The target is the bacterial arsenate-mycothiol transferase ArsC1.

Target sequence: MTDQKPSVLFVCVHNAGRSQMAAGYLRDRAGDRIEVRSAGSMPADQINPVAVEAMREEGIDITAEQPKVLTTEAVQDSDVVITMGCGDSCPFFPGKRYEDWKLEDPAGQGIEAVRPIRDEIRSRIEALIEELLPPATPQQRDERQPSVLFVCKKNGGKSQMAAALMRKLAGDAVQAHSAGTAPGSALNALSAASVAEVGASLDGEHPKPIDPGLLLSVDRVVVVGEEAVVEPVPGMAGVLETWVIDEPSTRGIEGEERMRLIRDEIFGKVRELATELASED

Starting minibinder: SINVLSIRYHFENEYIKIRLMAKRYPGKYKDHIDDIELALRNLKKARRQVKEMDDPDKEEMFEVIKEYTKRLKKLKRKYERKYREQLAAQ

Computed backbone of the complex, before any changes:
Amino acid sequence: MTDQKPSVLFVCVHNAGRSQMAAGYLRDRAGDRIEVRSAGSMPADQINPVAVEAMREEGIDITAEQPKVLTTEAVQDSDVVITMGCGDSCPFFPGKRYEDWKLEDPAGQGIEAVRPIRDEIRSRIEALIEELLPPATPQQRDERQPSVLFVCKKNGGKSQMAAALMRKLAGDAVQAHSAGTAPGSALNALSAASVAEVGASLDGEHPKPIDPGLLLSVDRVVVVGEEAVVEPVPGMAGVLETWVIDEPSTRGIEGEERMRLIRDEIFGKVRELATELASED
Amino acid sequence: SINVLSIRYHFENEYIKIRLMAKRYPGKYKDHIDDIELALRNLKKARRQVKEMDDPDKEEMFEVIKEYTKRLKKLKRKYERKYREQLAAQ
Repeated sequence: MTDQKPSVLFVCVHNAGRSQMAAGYLRDRAGDRIEVRSAGSMPADQINPVAVEAMREEGIDITAEQPKVLTTEAVQDSDVVITMGCGDSCPFFPGKRYEDWKLEDPAGQGIEAVRPIRDEIRSRIEALIEELLPPATPQQRDERQPSVLFVCKKNGGKSQMAAALMRKLAGDAVQAHSAGTAPGSALNALSAASVAEVGASLDGEHPKPIDPGLLLSVDRVVVVGEEAVVEPVPGMAGVLETWVIDEPSTRGIEGEERMRLIRDEIFGKVRELATELASED
Repeated sequence: SINVLSIRYHFENEYIKIRLMAKRYPGKYKDHIDDIELALRNLKKARRQVKEMDDPDKEEMFEVIKEYTKRLKKLKRKYERKYREQLAAQ
């Protein structure tokens, strides 16, 4: 099994200021857990010396990097593509997460003008890290942030996949949890691999029992498959529902193909639920 | 790779996420409008890529792009109105 790190590509025009500072921060904070790349649509000859100075003030050395041209392969190989003033130069590929950070260009500016740009980059990188590498700790109910508890029997497969797919789809707009009625000892390796193929992750997850506090407080409790039974509890804040999930092995489909079909059906139901949660009624 | 389903699901997911984020962060309509504009730019890129393809599903891909362009433009007008109302109330 290969642990696939999430990958982030930063793109600006010259790959000498903004994208280099952003890559430097992300590499410094999370380079052991996130693959970090940067590129420019029209790369400069060298990194902006003022950006080097600004990052050194934060204890980060970016002098080992060189401005480099944006390639189609760099975009294709990245999960998240963040542009910083490069216009239409970045190619589009379905399934990737695109962001555009509207940052002033540090080119030709002195250190005093560059520091605010650096500081905004730091703030955005800290938020990005929290989104890409979130803690698994349950949170208190937030009426603006809908919350969902996905449940299956062992909490190694279907409910873990549903929660990971919701997190990929919705980011921090939905608080997604999972649990098992009779939790197993380990995650299902095929389940973890199948969601990774579509840019979701089970990293840091483990099978766990239903937290009674979560059961009472979430907006939705979703039983994923019919193998588990969750009885309604007096005082539940939210709605309890069951998703019937097809079993491809009844047609002789096994292994990776089986799990991909299960993942795709769960993802469809996740989209339907997310659409309901987005409703203003 | 670009095909009918990959285009559809990408923009369907983006459309859902923007609406969820607007519900989560109702005071940040300028940011939500920026997200819609990025999605619209990516729809234009997708249209250019499909135009150069020799693919039997080309027409269906154009219809998906047209559908989500229409949906996102409508959503943008809604959020622009909410943004103006927000500014007027300050």

All structures and changes in binding described here are computed, not measured.

What happens to binding with asparagine in place of the binder's Glu12, tyrosine in place of Arg41 and histidine in place of Asn42? The original residues contact the target's Arg271, Asp100 and Phe92, respectively. Predicted binding falls sharply, so the starting design remains the reference. Tyr41 hydrogen-bonds to the target's Gly87 and Asp88, which may be poor compensation for losing arginine's salt bridge.

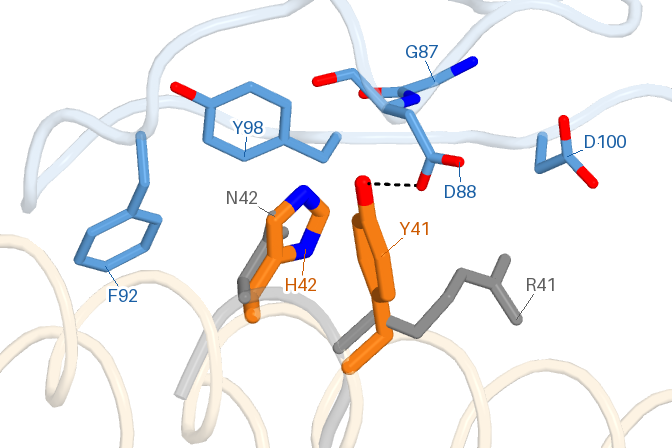
Tyr41 and His42 near the target's Asp88, Phe92 and Asp100, with old side chains gray, new ones orange and target residues blue. These views use one predicted model apiece and draw its polar contacts as dashes; a bond that most other predictions lack is treated as absent in the text.

What follows from asparagine in place of Tyr9 and glutamine in place of Leu38? Tyr9 rests on the target's Arg271, and Leu38 on its strand from Tyr98 to Asp100. Predicted binding is enhanced, and this mutant becomes the reference. The binder shifts, Asn9 keeps its contact and Gln38 has no steady partner, leaving the gain unexplained.

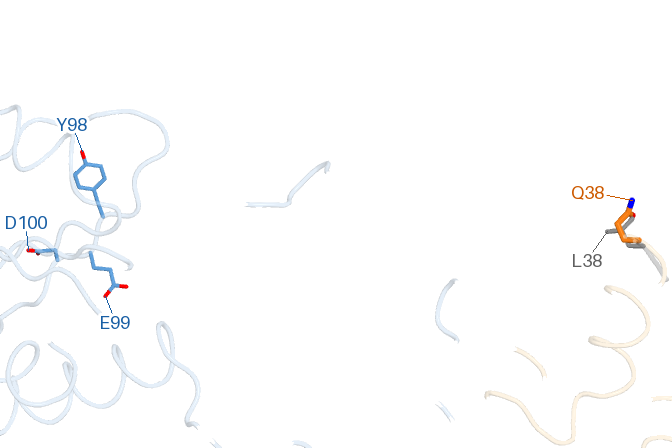
Glutamine in place of Leu38, beside the target's Tyr98, Glu99 and Asp100.

Is a mutant better, worse or the same with aspartate in place of Asn13, arginine in place of Lys17, and phenylalanine in place of both Met21 and Tyr68? Asn13 hydrogen-bonds to the target's Arg271, Lys17 grazes its Leu169 and Met21 touches its Ala173; Tyr68 has no steady contact. It is predicted to be better and becomes the reference. In a shifted pose, Asp13 forms a salt bridge with Arg271, and Phe21 also reaches the target's Glu131. The charge pairing plausibly helps, though no edit is isolated.

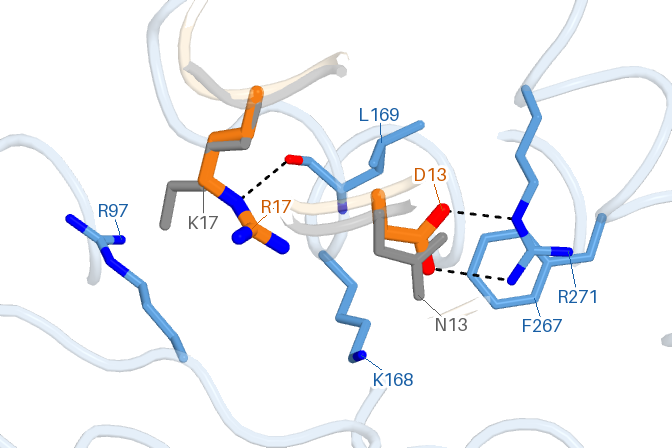
Asp13 and Arg17 near the target's Arg97, Leu169 and Arg271, with the old binder laid onto the new pose.

How does binding respond to tyrosine in place of both Ser6 and Phe21, with proline in place of Glu37? Ser6 touches the target's Pro94, Phe21 its Glu131 and Ala173, and Glu37 pairs with its Lys102. Predicted binding decreases. Tyr21 hydrogen-bonds to the target's Asp172, but the pose moves and the other two positions lose contact. Proline may also distort the binder's second helix.

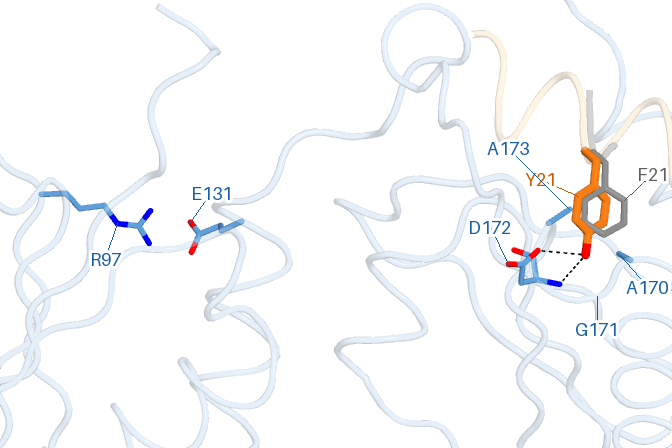
Tyrosine in place of Phe21, near the target's Glu131, Asp172 and Ala173.

What is the effect of phenylalanine in place of Arg17, isoleucine in place of Asp35 and aspartate in place of Lys78? Arg17 brushes the target's Arg97, Lys168 and Leu169, Asp35 has no steady partner, and Lys78 pairs with the target's Glu280. The prediction is reduced binding. Phe17 settles on the target's Ala170, but reversing the charge at 78 removes a salt bridge, a likely cost.

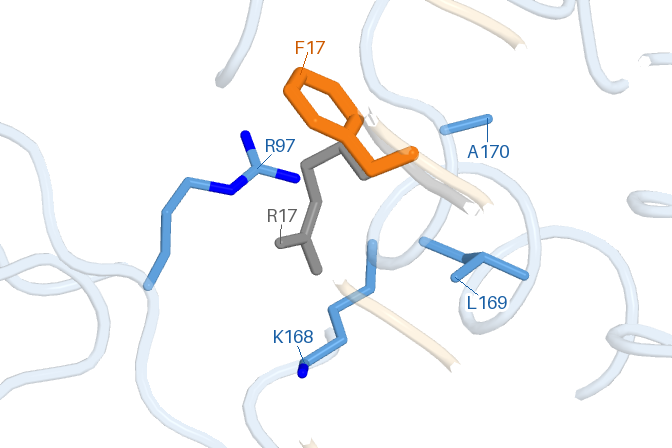
Phenylalanine in place of Arg17, near the target's Leu169 and Ala170.

How does the reference compare with a mutant carrying tryptophan in place of Phe11 and asparagine in place of Arg48? Phe11 lies against the target's Phe92, and Arg48 pairs with its Asp88. The mutant is predicted to be worse. Neither new side chain keeps contact, and losing the charge pair may contribute.

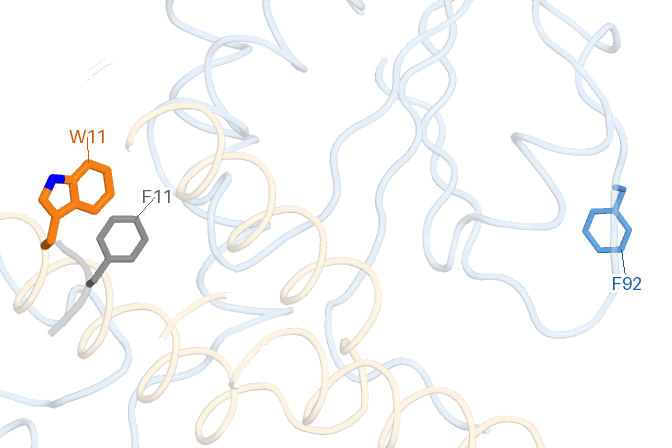
Tryptophan in place of Phe11, beside the target's Phe92.

What happens with leucine in place of Arg17, histidine in place of Asp35 and tryptophan in place of Glu37? Of the originals, only Glu37 is firmly engaged, with the target's Lys102. Computed binding drops. Leu17 meets the target's Ala170 and His35 grazes its Glu131, apparently too little to offset replacing the arginine and breaking the salt bridge.

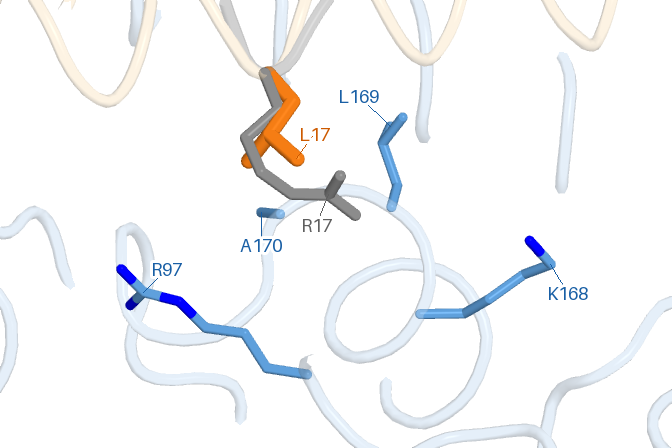
Leucine in place of Arg17, near the target's Leu169 and Ala170.

What comes of leucine in place of Ile16, alanine in place of Leu20 and lysine in place of Asn42? Ile16 and Leu20 cover a largely nonpolar target patch including Leu169, Val174, Ala274 and Leu277, while Asn42 touches the target's Phe92 and Tyr98. Predicted binding is greatly reduced. No reliable binding mode emerges, so any explanation is tentative, but alanine probably leaves that patch underfilled.

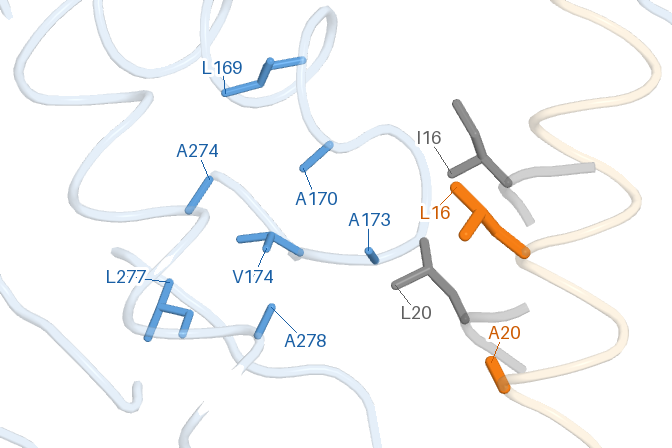
Leu16 and Ala20 with the target's Leu169, Val174, Ala274 and Leu277.

Is a mutant better or worse with serine in place of Phe11, aspartate in place of Gln38, and glutamate in place of both Asp34 and Gln49? Phe11 and Gln49 contact the target's Phe92, Asp34 pairs with its Lys102, and Gln38 now touches its Tyr98 and Asp100. The prediction is about the same, and the reference stays. The pose shifts and all four positions disengage, suggesting that none of these contacts is indispensable.

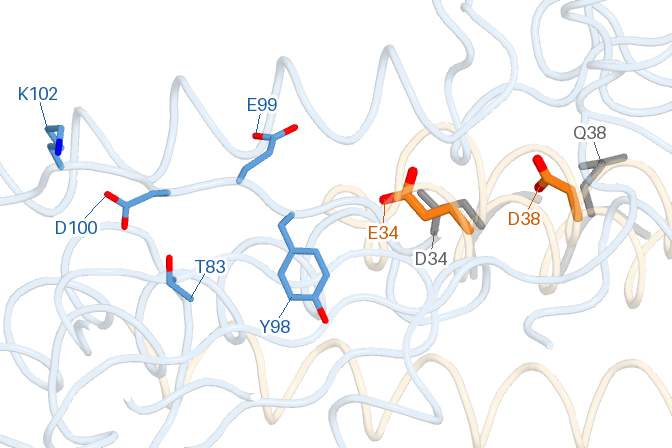
Glu34 and Asp38 near the target's Tyr98, Asp100 and Lys102.

What does binding do with phenylalanine in place of Ser6 and tyrosine in place of both Asp34 and Arg41? These positions meet the target's Pro94, Lys102 and Asp100, the latter two through salt bridges. Predicted binding decreases steeply. None of the rings finds a steady partner. Since the bridge at 34 was just lost without harm, suspicion falls more on replacing Arg41 or adding bulk.

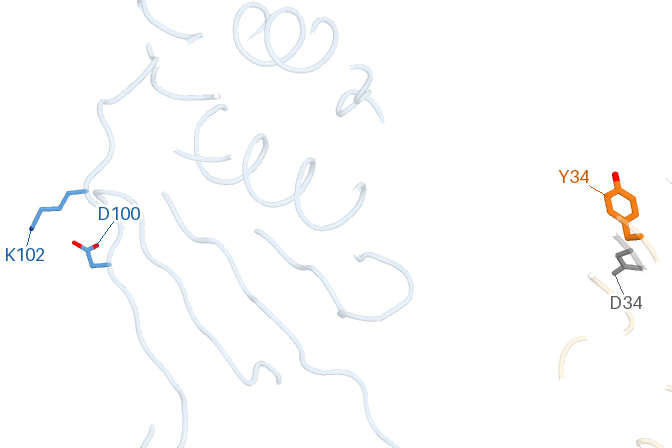
Tyrosine in place of Asp34, near the target's Asp100 and Lys102.

What results from lysine in place of Pro26, valine in place of Gln38, proline in place of Asn42 and tyrosine in place of Lys45? Pro26 touches the target's Arg144, while the others line its surface around Phe92 and Tyr98. Much weaker binding is predicted. Tyr45 packs broadly there, but Lys26 loses contact and Lys78 parts from the target's Glu280. Pro42, unable to donate a backbone hydrogen bond, may disrupt its helix.

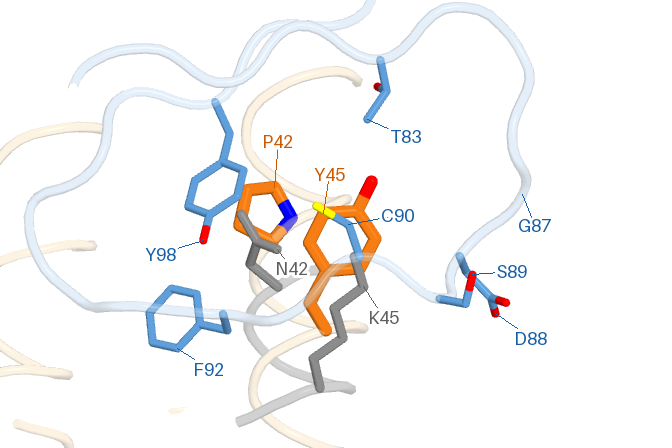
Pro42 and Tyr45 near the target's Asp88, Cys90, Phe92 and Tyr98.

How does a mutant rank with methionine in place of both Ser6 and Glu14, glutamine in place of Asp13 and histidine in place of Arg41? Ser6 touches the target's Pro94, Glu14 skims its Tyr98, and Asp13 and Arg41 pair with its Arg271 and Asp100. It is predicted to be far worse. Its placement is too uncertain to read contacts from, though removing the charges behind both salt bridges is a plausible cause.

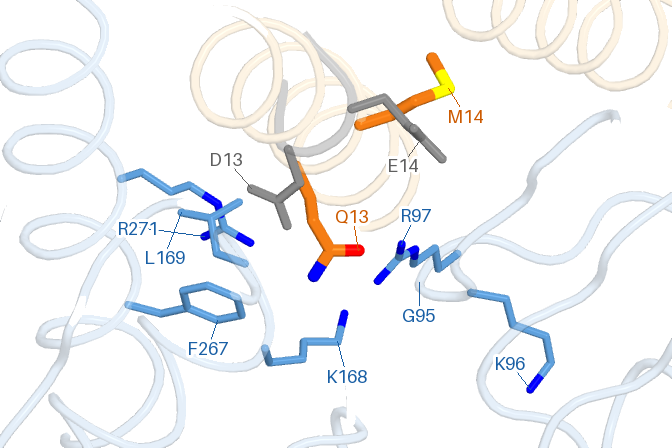
Gln13 and Met14 near the target's Arg97 and Arg271, with the mutant laid onto the earlier pose.

What happens with glutamine in place of Arg17, asparagine in place of Asp34 and lysine in place of Arg48? Arg17 touches the target lightly, while the others pair with its Lys102 and Asp88. Predicted binding declines. Gln17 hydrogen-bonds to the target's Leu169 backbone, Lys48 keeps its bridge and Asn34 loses contact. Arg17 may matter more than its sparse contacts imply.

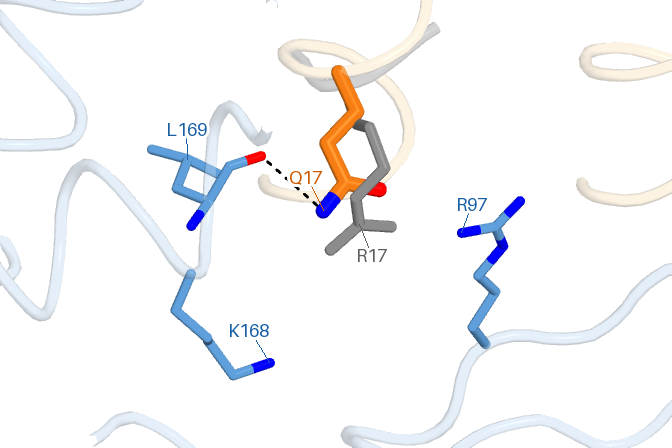
Glutamine in place of Arg17, near the target's Arg97, Lys168 and Leu169.

What is the consequence of methionine in place of Phe11, serine in place of Asp34 and leucine in place of Gln38? The originals contact the target's Phe92, its Lys102, and its Tyr98 and Asp100, respectively. Binding is predicted to weaken. Met11 disengages, Ser34 makes only glancing contact and Arg48 loses its bridge. Leu38 regains its starting contacts, but this acidic strand may be a poor home for leucine.

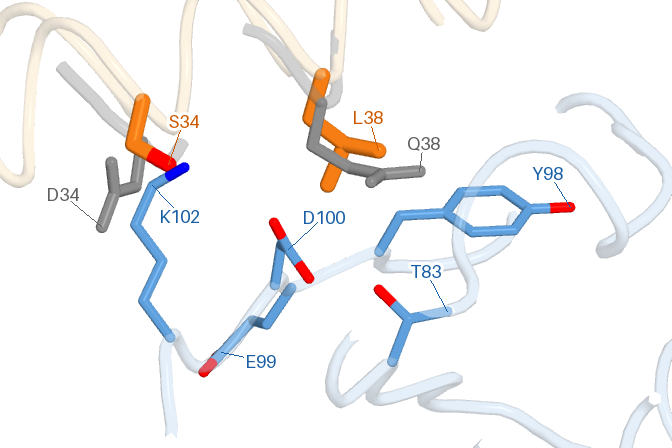
Ser34 and Leu38 near the target's Glu99, Asp100 and Lys102.

Does a mutant beat, trail or match the reference with lysine in place of Asp35, isoleucine in place of Gln49 and leucine in place of Phe62? Only Gln49 has a steady contact, a hydrogen bond to the target's Phe92 backbone. It is predicted to be better and becomes the reference. Lys35 bridges the target's Glu99 and Glu131, Ile49 packs against its Phe92 and Pro94, and Leu62 stays uninvolved. Complementary charge and nonpolar packing could both contribute.

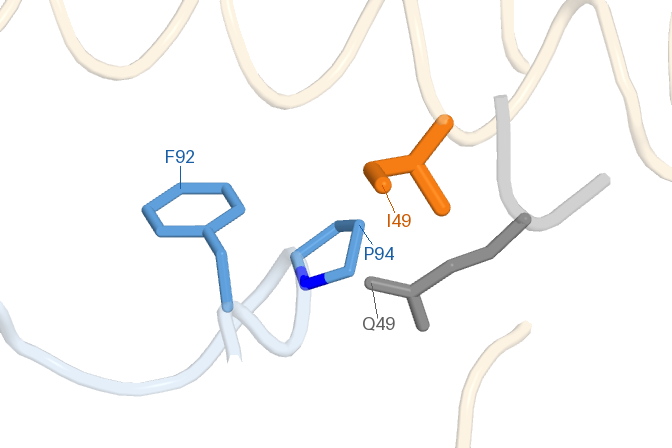
Isoleucine in place of Gln49, beside the target's Phe92 and Pro94.

How does binding change with asparagine in place of Arg17, phenylalanine in place of Leu20, glutamate in place of Tyr25 and valine in place of Ala46? Arg17 now contacts the target's Arg97 and Leu169, Leu20 fills its nonpolar patch, Tyr25 hydrogen-bonds to its Glu130 and Asp172, and Ala46 touches its Pro94. Predicted binding falls sharply. Asn17 keeps a backbone hydrogen bond, Val46 meets the target's Phe92, and Phe20 spreads wider but may crowd the patch. Glu25 loses contact, perhaps repelled by the acidic residues.

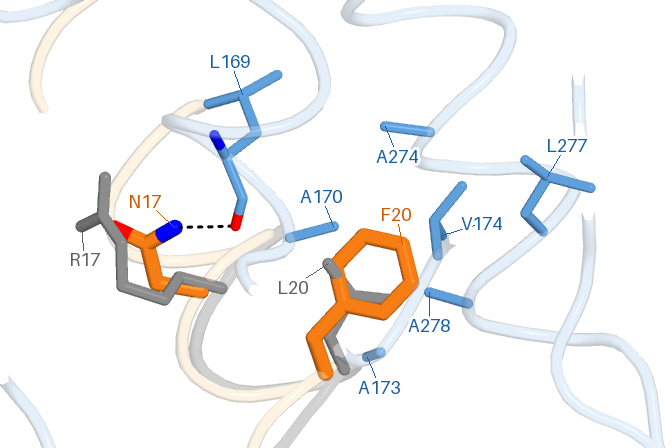
Asn17 and Phe20 with the target's Leu169, Val174, Ala274 and Leu277.

The best design overall carries Asn9, Asp13, Arg17, Phe21, Lys35, Gln38, Ile49, Leu62 and Phe68. It is predicted to bind far better than the start, with a confidently modelled interface.

Final sequence: SINVLSIRNHFEDEYIRIRLFAKRYPGKYKDHIDKIEQALRNLKKARRIVKEMDDPDKEEMLEVIKEFTKRLKKLKRKYERKYREQLAAQ

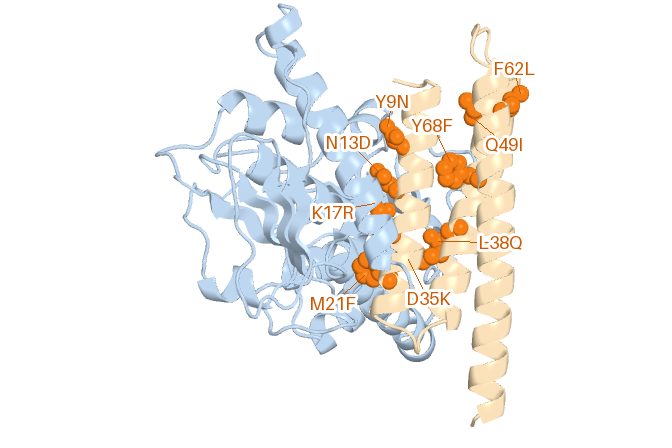
The final complex, with the target pale blue, the binder pale orange and side chains differing from the start as orange spheres.

The predictions favor medium-sized aliphatic side chains, Ile16 and Leu20, on the target's patch around Ala274 and Leu277, and another, Ile49, on its Phe92 and Pro94. They also favor complementary charges: Asp13 facing the target's Arg271, Lys35 between its Glu99 and Glu131, Arg24 by its Asp142 and Asp172, and Lys78 by its Glu280. The binder's Phe21 and Tyr25 add packing and hydrogen bonds around the target's Glu130.

Every mutant replacing Arg17, Leu20, Arg41 or Asn42 is predicted to bind less well, although both arginines end up near positive target residues and Arg41 no longer has its salt bridge. The predictions also discourage large side chains at binder position 6, prolines within the second helix and an acid at 25. Because edits always come in groups, these preferences remain inferences.